Side-chain edits in an antibody Fv against a HicA family toxin

The starting design is an antibody Fv modelled against a HicA family toxin from a type II toxin-antitoxin system of Rhizobiaceae. It sits across a helix near the toxin's C-terminus and the loop leading into it.

Target sequence: MKREQFLRELRQIAKEQNKVLEIYEGKGKGSHYRAKYDGKISTIKSGELSPNYVRLVKKQLGIE

Starting design: VH: QVQLVQSGAEVKKPGASVKVSCKASGYDFTNYFLHWVRQAPGQGLEWMGYIFPGDGDTNYHQNFKDRVTMTRDTSISTAYMELSRLRSDDTAVYYCARMSDEAVYESDRPPWGQGTTVTVSS VL: DIVMSQSPSSLSASVGDRVTITCKSSQSLYSGNSDDNYLAWYQQKPGKSPKLLIYWATNRASGVPDRFSGSGSGTDFTLTISSLQPEDFATYYCQQTRYGYTFGQGTKLEIK

The predicted pose of the binder on its target:
């Protein structure tokens, strides 16, 4: 899934859980984003995210 | 700095089990997948599975799911791989490793353990 | 499972040669951006653990000399060593990381 699609999914989860998701964007398309969710932090690369990568980020954020 | 250090060589008989340990240092052990890979003598690399040490969740390759158990002890930053019902074709070097899909940090390569030789013979 | 096929299985070359090794996946590892190719290259010397060379098809891992380069997209990938050095004689593995973790069978690079 693309990073923007994944961010939409994370925002929906946060809304459903009544929790705050903060996204800190980097410069340009190759820049990593930093996500903070429920006190946990992960880094989200640009472009297409593999299922393995999505699972890692969700684990780091405490979602799965 | 970032290290994975494995337990020593094992010799086992067919039908036995082996439990290999992997001690992590220099990074947050609970926040990254830790993989197990084996290599039979003169053969290629074979991915066995991974654990997420933060919650103990596992993902096993189909070829091993009936015989492998991956665990961890977060208090000592140590992961374990146990392979049961050993056969002679389980003779291999077993590695713990972090993988390239986590290479968003550019200062260090993902670490591999030094390997643990397991010999299964009559 | 995704099948990863390397070519050649072995080759002999001399110091200073340019060498190419290819890797083909049974499924696409890419979705339209070079950073999205979930393909890695590893180097392994006898008696040693594998060492990451290239991640996401084209990115050199920390400390890897610039004579190593990765290219390709989708299903077809290439590792190039522009000028072989004595320390480059080893076995090379590709690995897909998009749908599980699958290694190619390896390519043994020997001194001529």

Residues are numbered sequentially along each chain, not by an antibody scheme, and the binder's are marked heavy or light. Structures and outcomes alike come from computation, and none has been confirmed by experiment.

The heavy chain covers the helix. Heavy Phe33 lies against target Arg55, Leu56 and Lys59, heavy Phe52 also meets that lysine, and heavy Asp55 and Asp57 form salt bridges with this basic patch. On the light chain, CDR-L1 follows the target loop from Glu48 to Ser50, CDR-L2 touches target Lys45, and CDR-L3 reaches target Asn52 at the start of the helix. This design is the first running best, and each variant is made from and compared with the running best of the moment.

The first variant changes heavy Phe33 to Thr, and computed binding goes down. The CDR-H1 phenyl ring spans target Arg55, Leu56 and Lys59, whereas the threonine cannot be placed reliably. Arginine and lysine have long hydrocarbon stems that, together with leucine, offer a nonpolar surface, and threonine is probably too short to cover it. Phenylalanine stays.

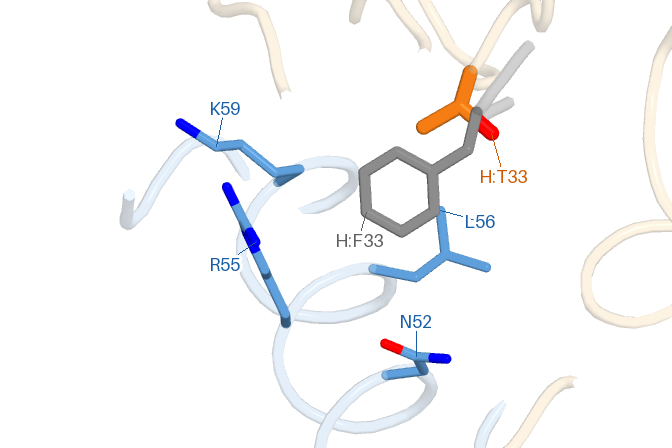
Heavy Phe33 to Thr, with the old side chain in gray, the new one in orange, and target Asn52, Arg55, Leu56 and Lys59 in blue. In every panel, a dashed line is a polar contact in that particular model; the text counts only contacts that most of the models share.

Heavy Tyr50 to Ala, in CDR-H2, is predicted to be beneficial. The tyrosine lies against target Arg55 and hydrogen bonds to it, while alanine makes no lasting contact, and heavy Val104 also loses touch with target Tyr53. These losses do not explain the gain, although a smaller residue might leave the arginine more room beside heavy Asp57. The edit is carried forward.

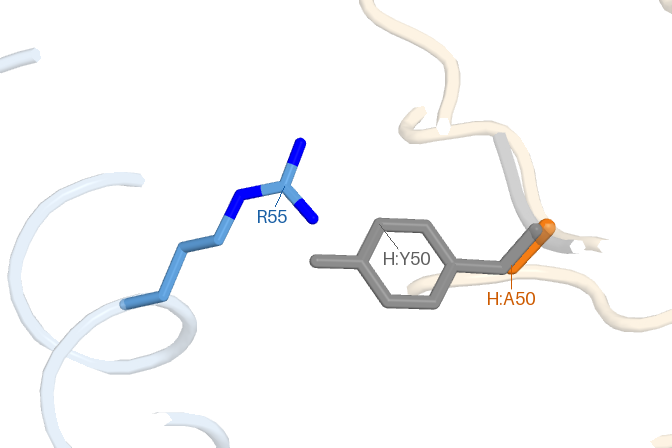
Heavy Tyr50 to Ala beside target Arg55.

Changing light Tyr99 to Leu is predicted to be neutral. Either side chain at this CDR-L3 position rests against target Pro51, which suggests that an aliphatic surface suits the proline about as well as an aromatic one. The running best keeps its tyrosine.

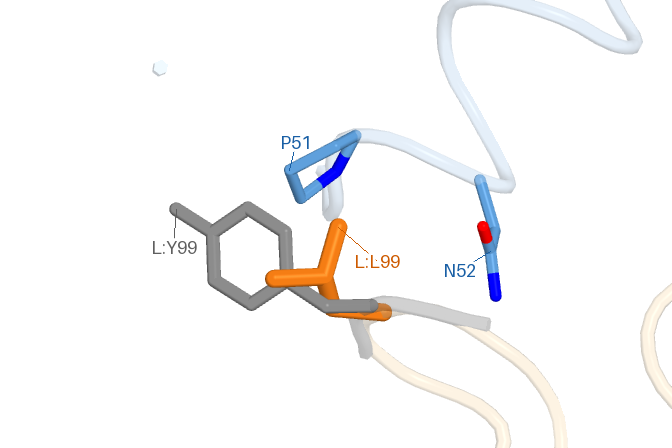
Light Tyr99 to Leu, with target Pro51 and Asn52.

At the same position, light Tyr99 to Pro is predicted to destabilize the complex severely. Where tyrosine meets target Pro51, the variant has no dependable modelled arrangement. Since leucine is tolerated, loss of the aromatic ring is an unlikely cause. Proline restricts the backbone and removes its amide hydrogen, so it may distort CDR-L3. The edit is dropped.

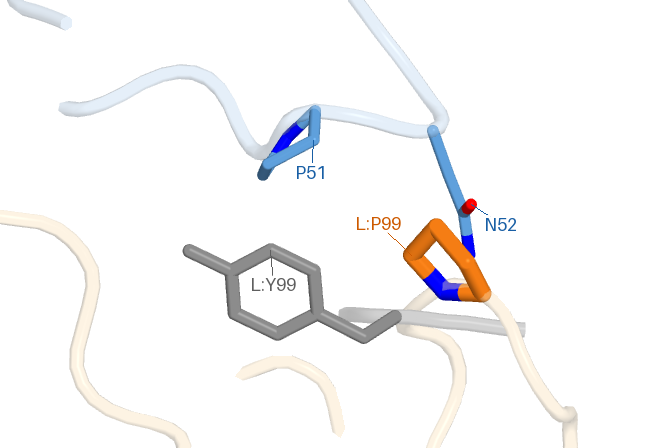
Light Tyr99 to Pro, laid onto the earlier design's pose near target Pro51 and Asn52.

Light Thr97 to Arg is predicted to diminish binding. This CDR-L3 threonine hydrogen bonds through its backbone to target Asn52, and the arginine's placement is uncertain. A backbone contact can still depend on the side chain, and a long, charged one may unsettle the loop that presents it. Threonine is retained.

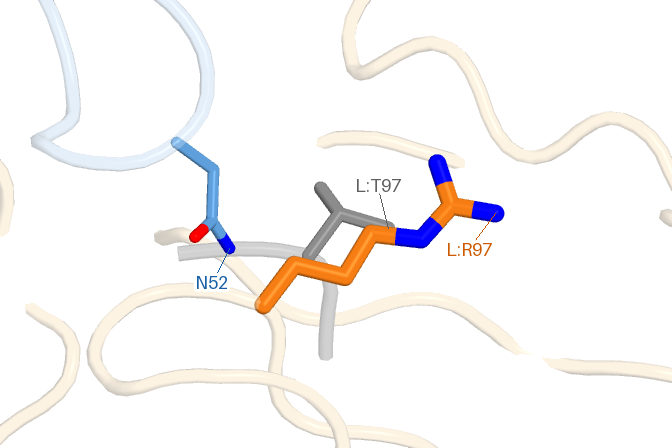
Light Thr97 to Arg next to target Asn52.

With heavy Phe52 to Glu, computed binding falls sharply. The CDR-H2 ring lies along target Lys59, and no trustworthy position emerges for the glutamate. An acid beside a lysine can look attractive, but heavy Asp55 and Asp57 already pair with that residue. A third carboxylate probably crowds like charges while giving up nonpolar packing. The running best is unchanged.

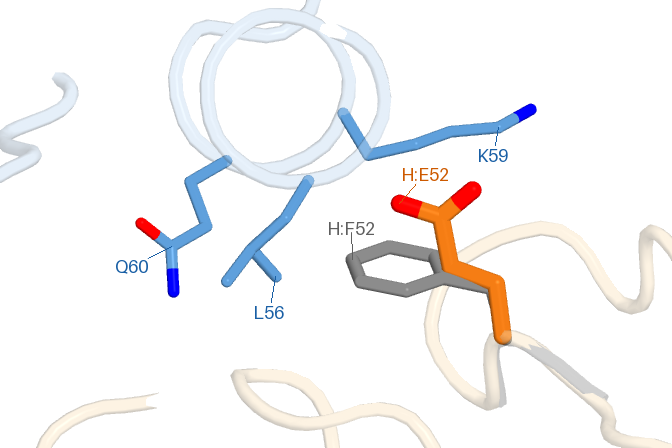
Heavy Phe52 to Glu, superposed on the earlier design's pose, with target Leu56, Lys59 and Gln60.

Heavy Glu102 to Ile, in CDR-H3, is predicted to be strongly deleterious. The glutamate rests against target Leu56, so a hydrophobic replacement might seem a natural match, yet the isoleucine has no well-defined placement. The contacts leave the size of the loss unexplained, though the loop may need a polar or unbranched residue here. Glutamate remains.

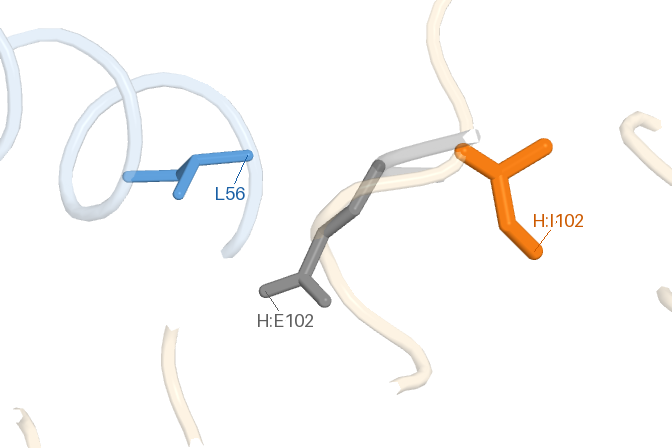
Heavy Glu102 to Ile beside target Leu56.

Light Arg98 to Tyr is predicted to boost binding greatly. The arginine only grazes target Ser50, Pro51 and Asn52. The tyrosine settles against the serine and proline, and its backbone hydrogen bonds with the asparagine, including a bond between the two main chains. Aromatic rings pair well with proline, and this packing plausibly holds CDR-L3 against the start of the helix. Removing a positive charge near a basic target may also help. This variant becomes the running best.

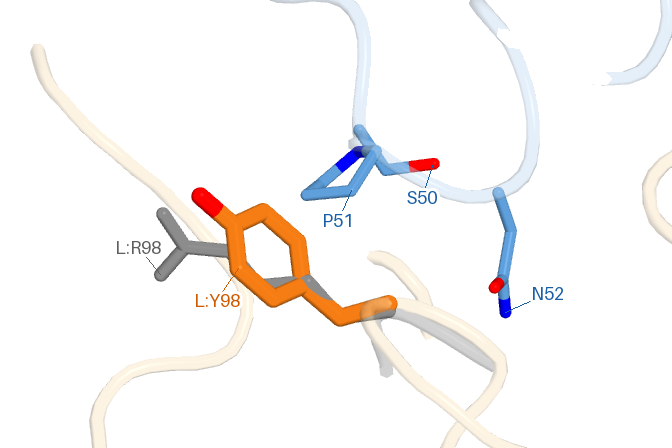
Light Arg98 to Tyr, with target Ser50, Pro51 and Asn52.

The next variant changes light Ser31 to Phe, and computed binding goes down. Although this CDR-L1 serine contacts target Glu48 in the starting design, it has no steady partner in the running best. Phenylalanine reaches that glutamate, but light Tyr30 loses its own packing there. The new ring appears to displace a more useful neighbour, and it is not kept.

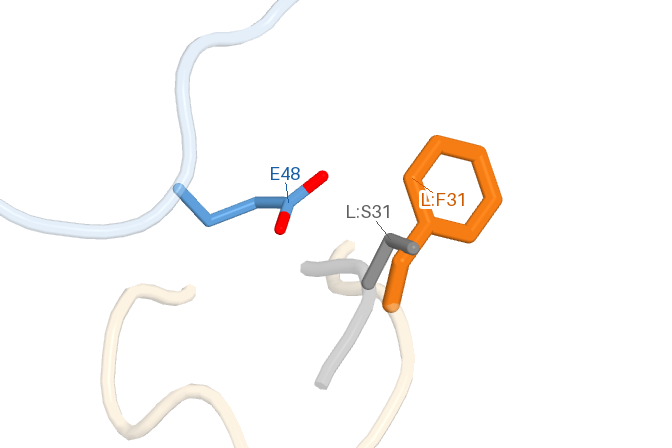
Light Ser31 to Phe near target Glu48.

Light Tyr30 to Trp is predicted to be deleterious. Tyrosine lies against target Glu48, whereas tryptophan holds no consistent contact with the toxin. The larger indole may not fit where the phenol does. This variant and the previous one both lose the same contact, which supports a role for it, and the tyrosine stays.

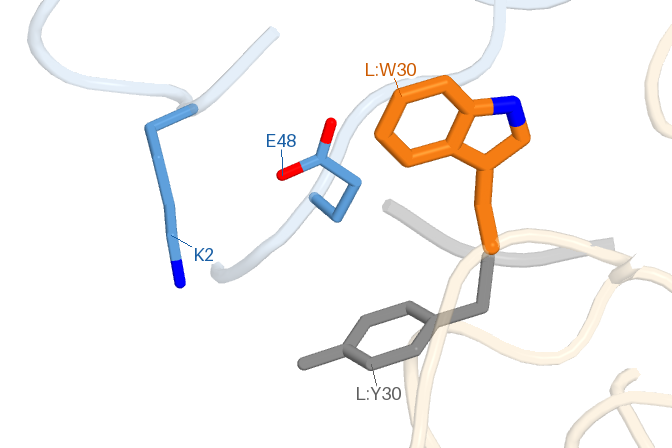
Light Tyr30 to Trp, with target Lys2 and Glu48.

In CDR-L2, light Trp56 to Phe is predicted to stabilize the complex. Tryptophan touches target Lys45 and Tyr53, and phenylalanine keeps only the lysine. Elsewhere, light Tyr101 gains a hydrogen bond to target Asn52, while light Asp36 loses one to the backbone of target Glu48. The smaller ring may let the light chain seat more favorably at the helix. The edit joins the running best.

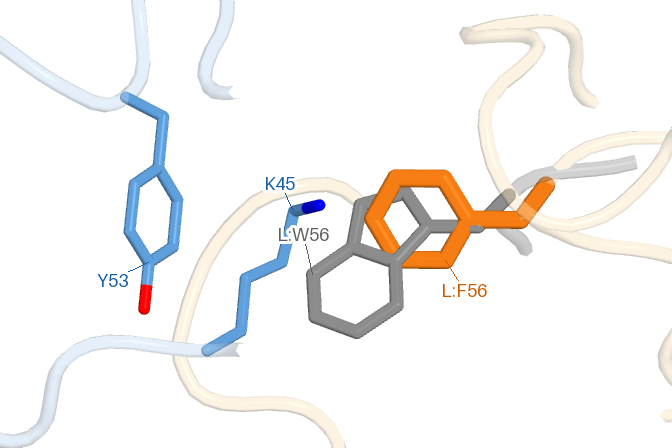
Light Trp56 to Phe beside target Lys45 and Tyr53.

Heavy Phe33 to Tyr leaves computed binding essentially unchanged. The ring still covers target Arg55, Leu56 and Lys59, and the hydroxyl adds a hydrogen bond to the arginine. That bond may only repay the cost of taking both groups away from water. Set beside the threonine variant, this points to the ring as the useful feature. Phenylalanine is retained.

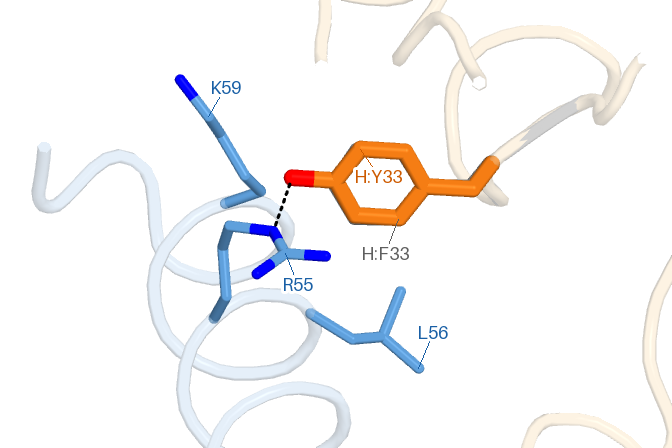
Heavy Phe33 to Tyr, with target Arg55, Leu56 and Lys59.

Heavy Phe52 to Leu is predicted to diminish binding greatly. In the running best the ring meets target Lys59 and Gln60, while leucine reaches only the lysine. Heavy Phe33 and Asp55 also stop packing against that lysine, and light Tyr98 loses its bond to the main chain of target Asn52. A new hydrogen bond from the backbone of heavy Thr58 to target Arg55 evidently does not compensate. With both glutamate and leucine faring badly, the ring's size and flat shape seem to matter beyond hydrophobicity alone, and it stays.

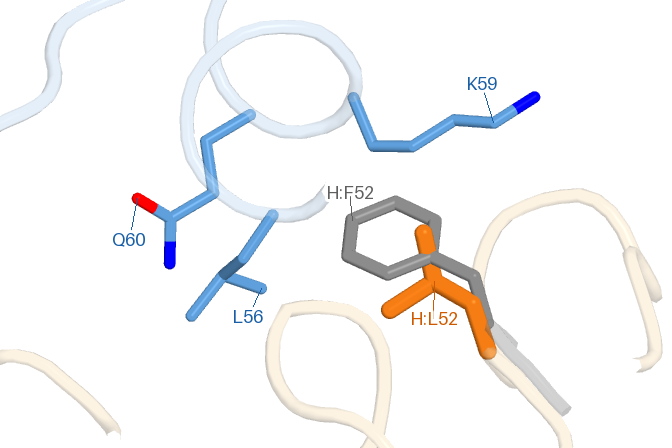
Heavy Phe52 to Leu near target Leu56, Lys59 and Gln60.

For light Tyr98 to Leu, computed binding drops steeply. The tyrosine's packing against target Ser50 and Pro51 and its backbone bonds to target Asn52 give way to glancing contact with the proline and asparagine. Leucine is uncharged too, so the earlier gain over arginine probably owes much to the ring itself. The edit is set aside.

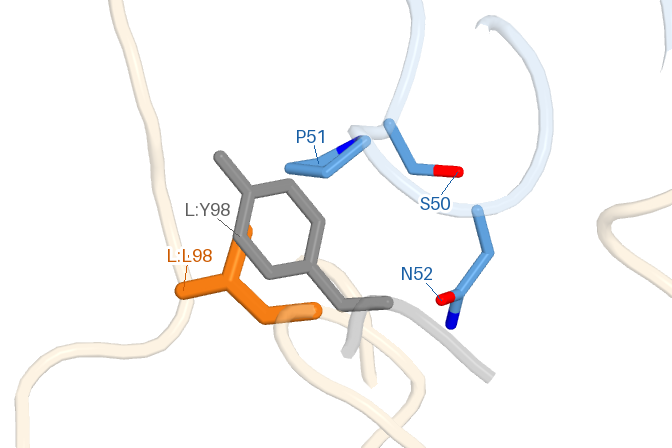
Light Tyr98 to Leu, with target Ser50, Pro51 and Asn52.

Light Tyr101 to Thr is predicted to be highly deleterious. This CDR-L3 tyrosine both presses against target Asn52 and hydrogen bonds to it, while threonine maintains no contact with the toxin. Threonine also has a hydroxyl, but presumably holds it too close to the backbone to bridge the gap. Tyrosine is kept.

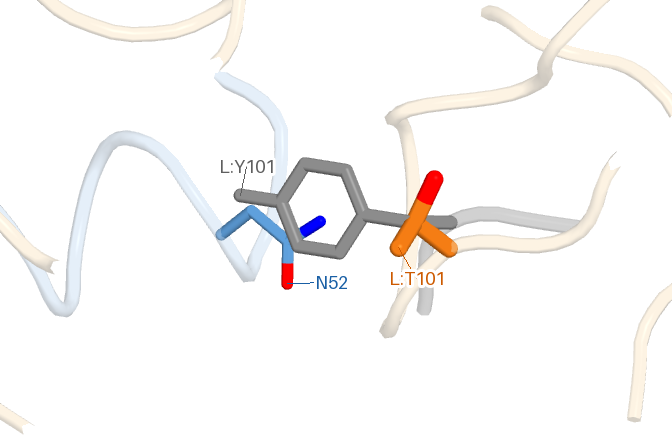
Light Tyr101 to Thr beside target Asn52.

The best design overall combines heavy Tyr50 to Ala, light Arg98 to Tyr and light Trp56 to Phe. Its predicted binding is far better than that of the starting design, and its interface is modelled with confidence.

Final design: VH: QVQLVQSGAEVKKPGASVKVSCKASGYDFTNYFLHWVRQAPGQGLEWMGAIFPGDGDTNYHQNFKDRVTMTRDTSISTAYMELSRLRSDDTAVYYCARMSDEAVYESDRPPWGQGTTVTVSS VL: DIVMSQSPSSLSASVGDRVTITCKSSQSLYSGNSDDNYLAWYQQKPGKSPKLLIYFATNRASGVPDRFSGSGSGTDFTLTISSLQPEDFATYYCQQTYYGYTFGQGTKLEIK

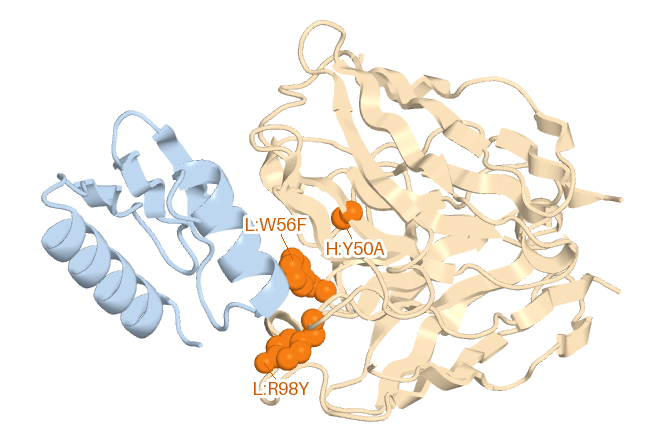
The whole final complex, with the target in pale blue, the binder in pale orange and the side chains that differ from the start as orange spheres.

The predictions favor a binder that holds this target's helix at two places. At target Ser50, Pro51 and Asn52, they favor tyrosines at light 98 and 101, with backbone hydrogen bonds to the asparagine from light Thr97, Tyr98 and Gly100. Light 99 accepts tyrosine or leucine. Farther along, at target Arg55, Leu56, Lys59 and Gln60, they favor phenylalanine or tyrosine at heavy 33, phenylalanine at heavy 52 and glutamate at heavy 102. Heavy Asp55 and Asp57 supply the countercharge in the models, though no variant tests them.

Around these anchors, more bulk is not favored: alanine outranks tyrosine at heavy 50, phenylalanine outranks tryptophan at light 56, and light Tyr30 and Ser31 outrank their larger replacements near target Glu48. The predictions argue against proline at light 99, arginine at light 97 or 98, isoleucine at heavy 102, and exchanging the anchoring rings at heavy 33 and 52 or light 98 and 101 for smaller nonaromatic side chains.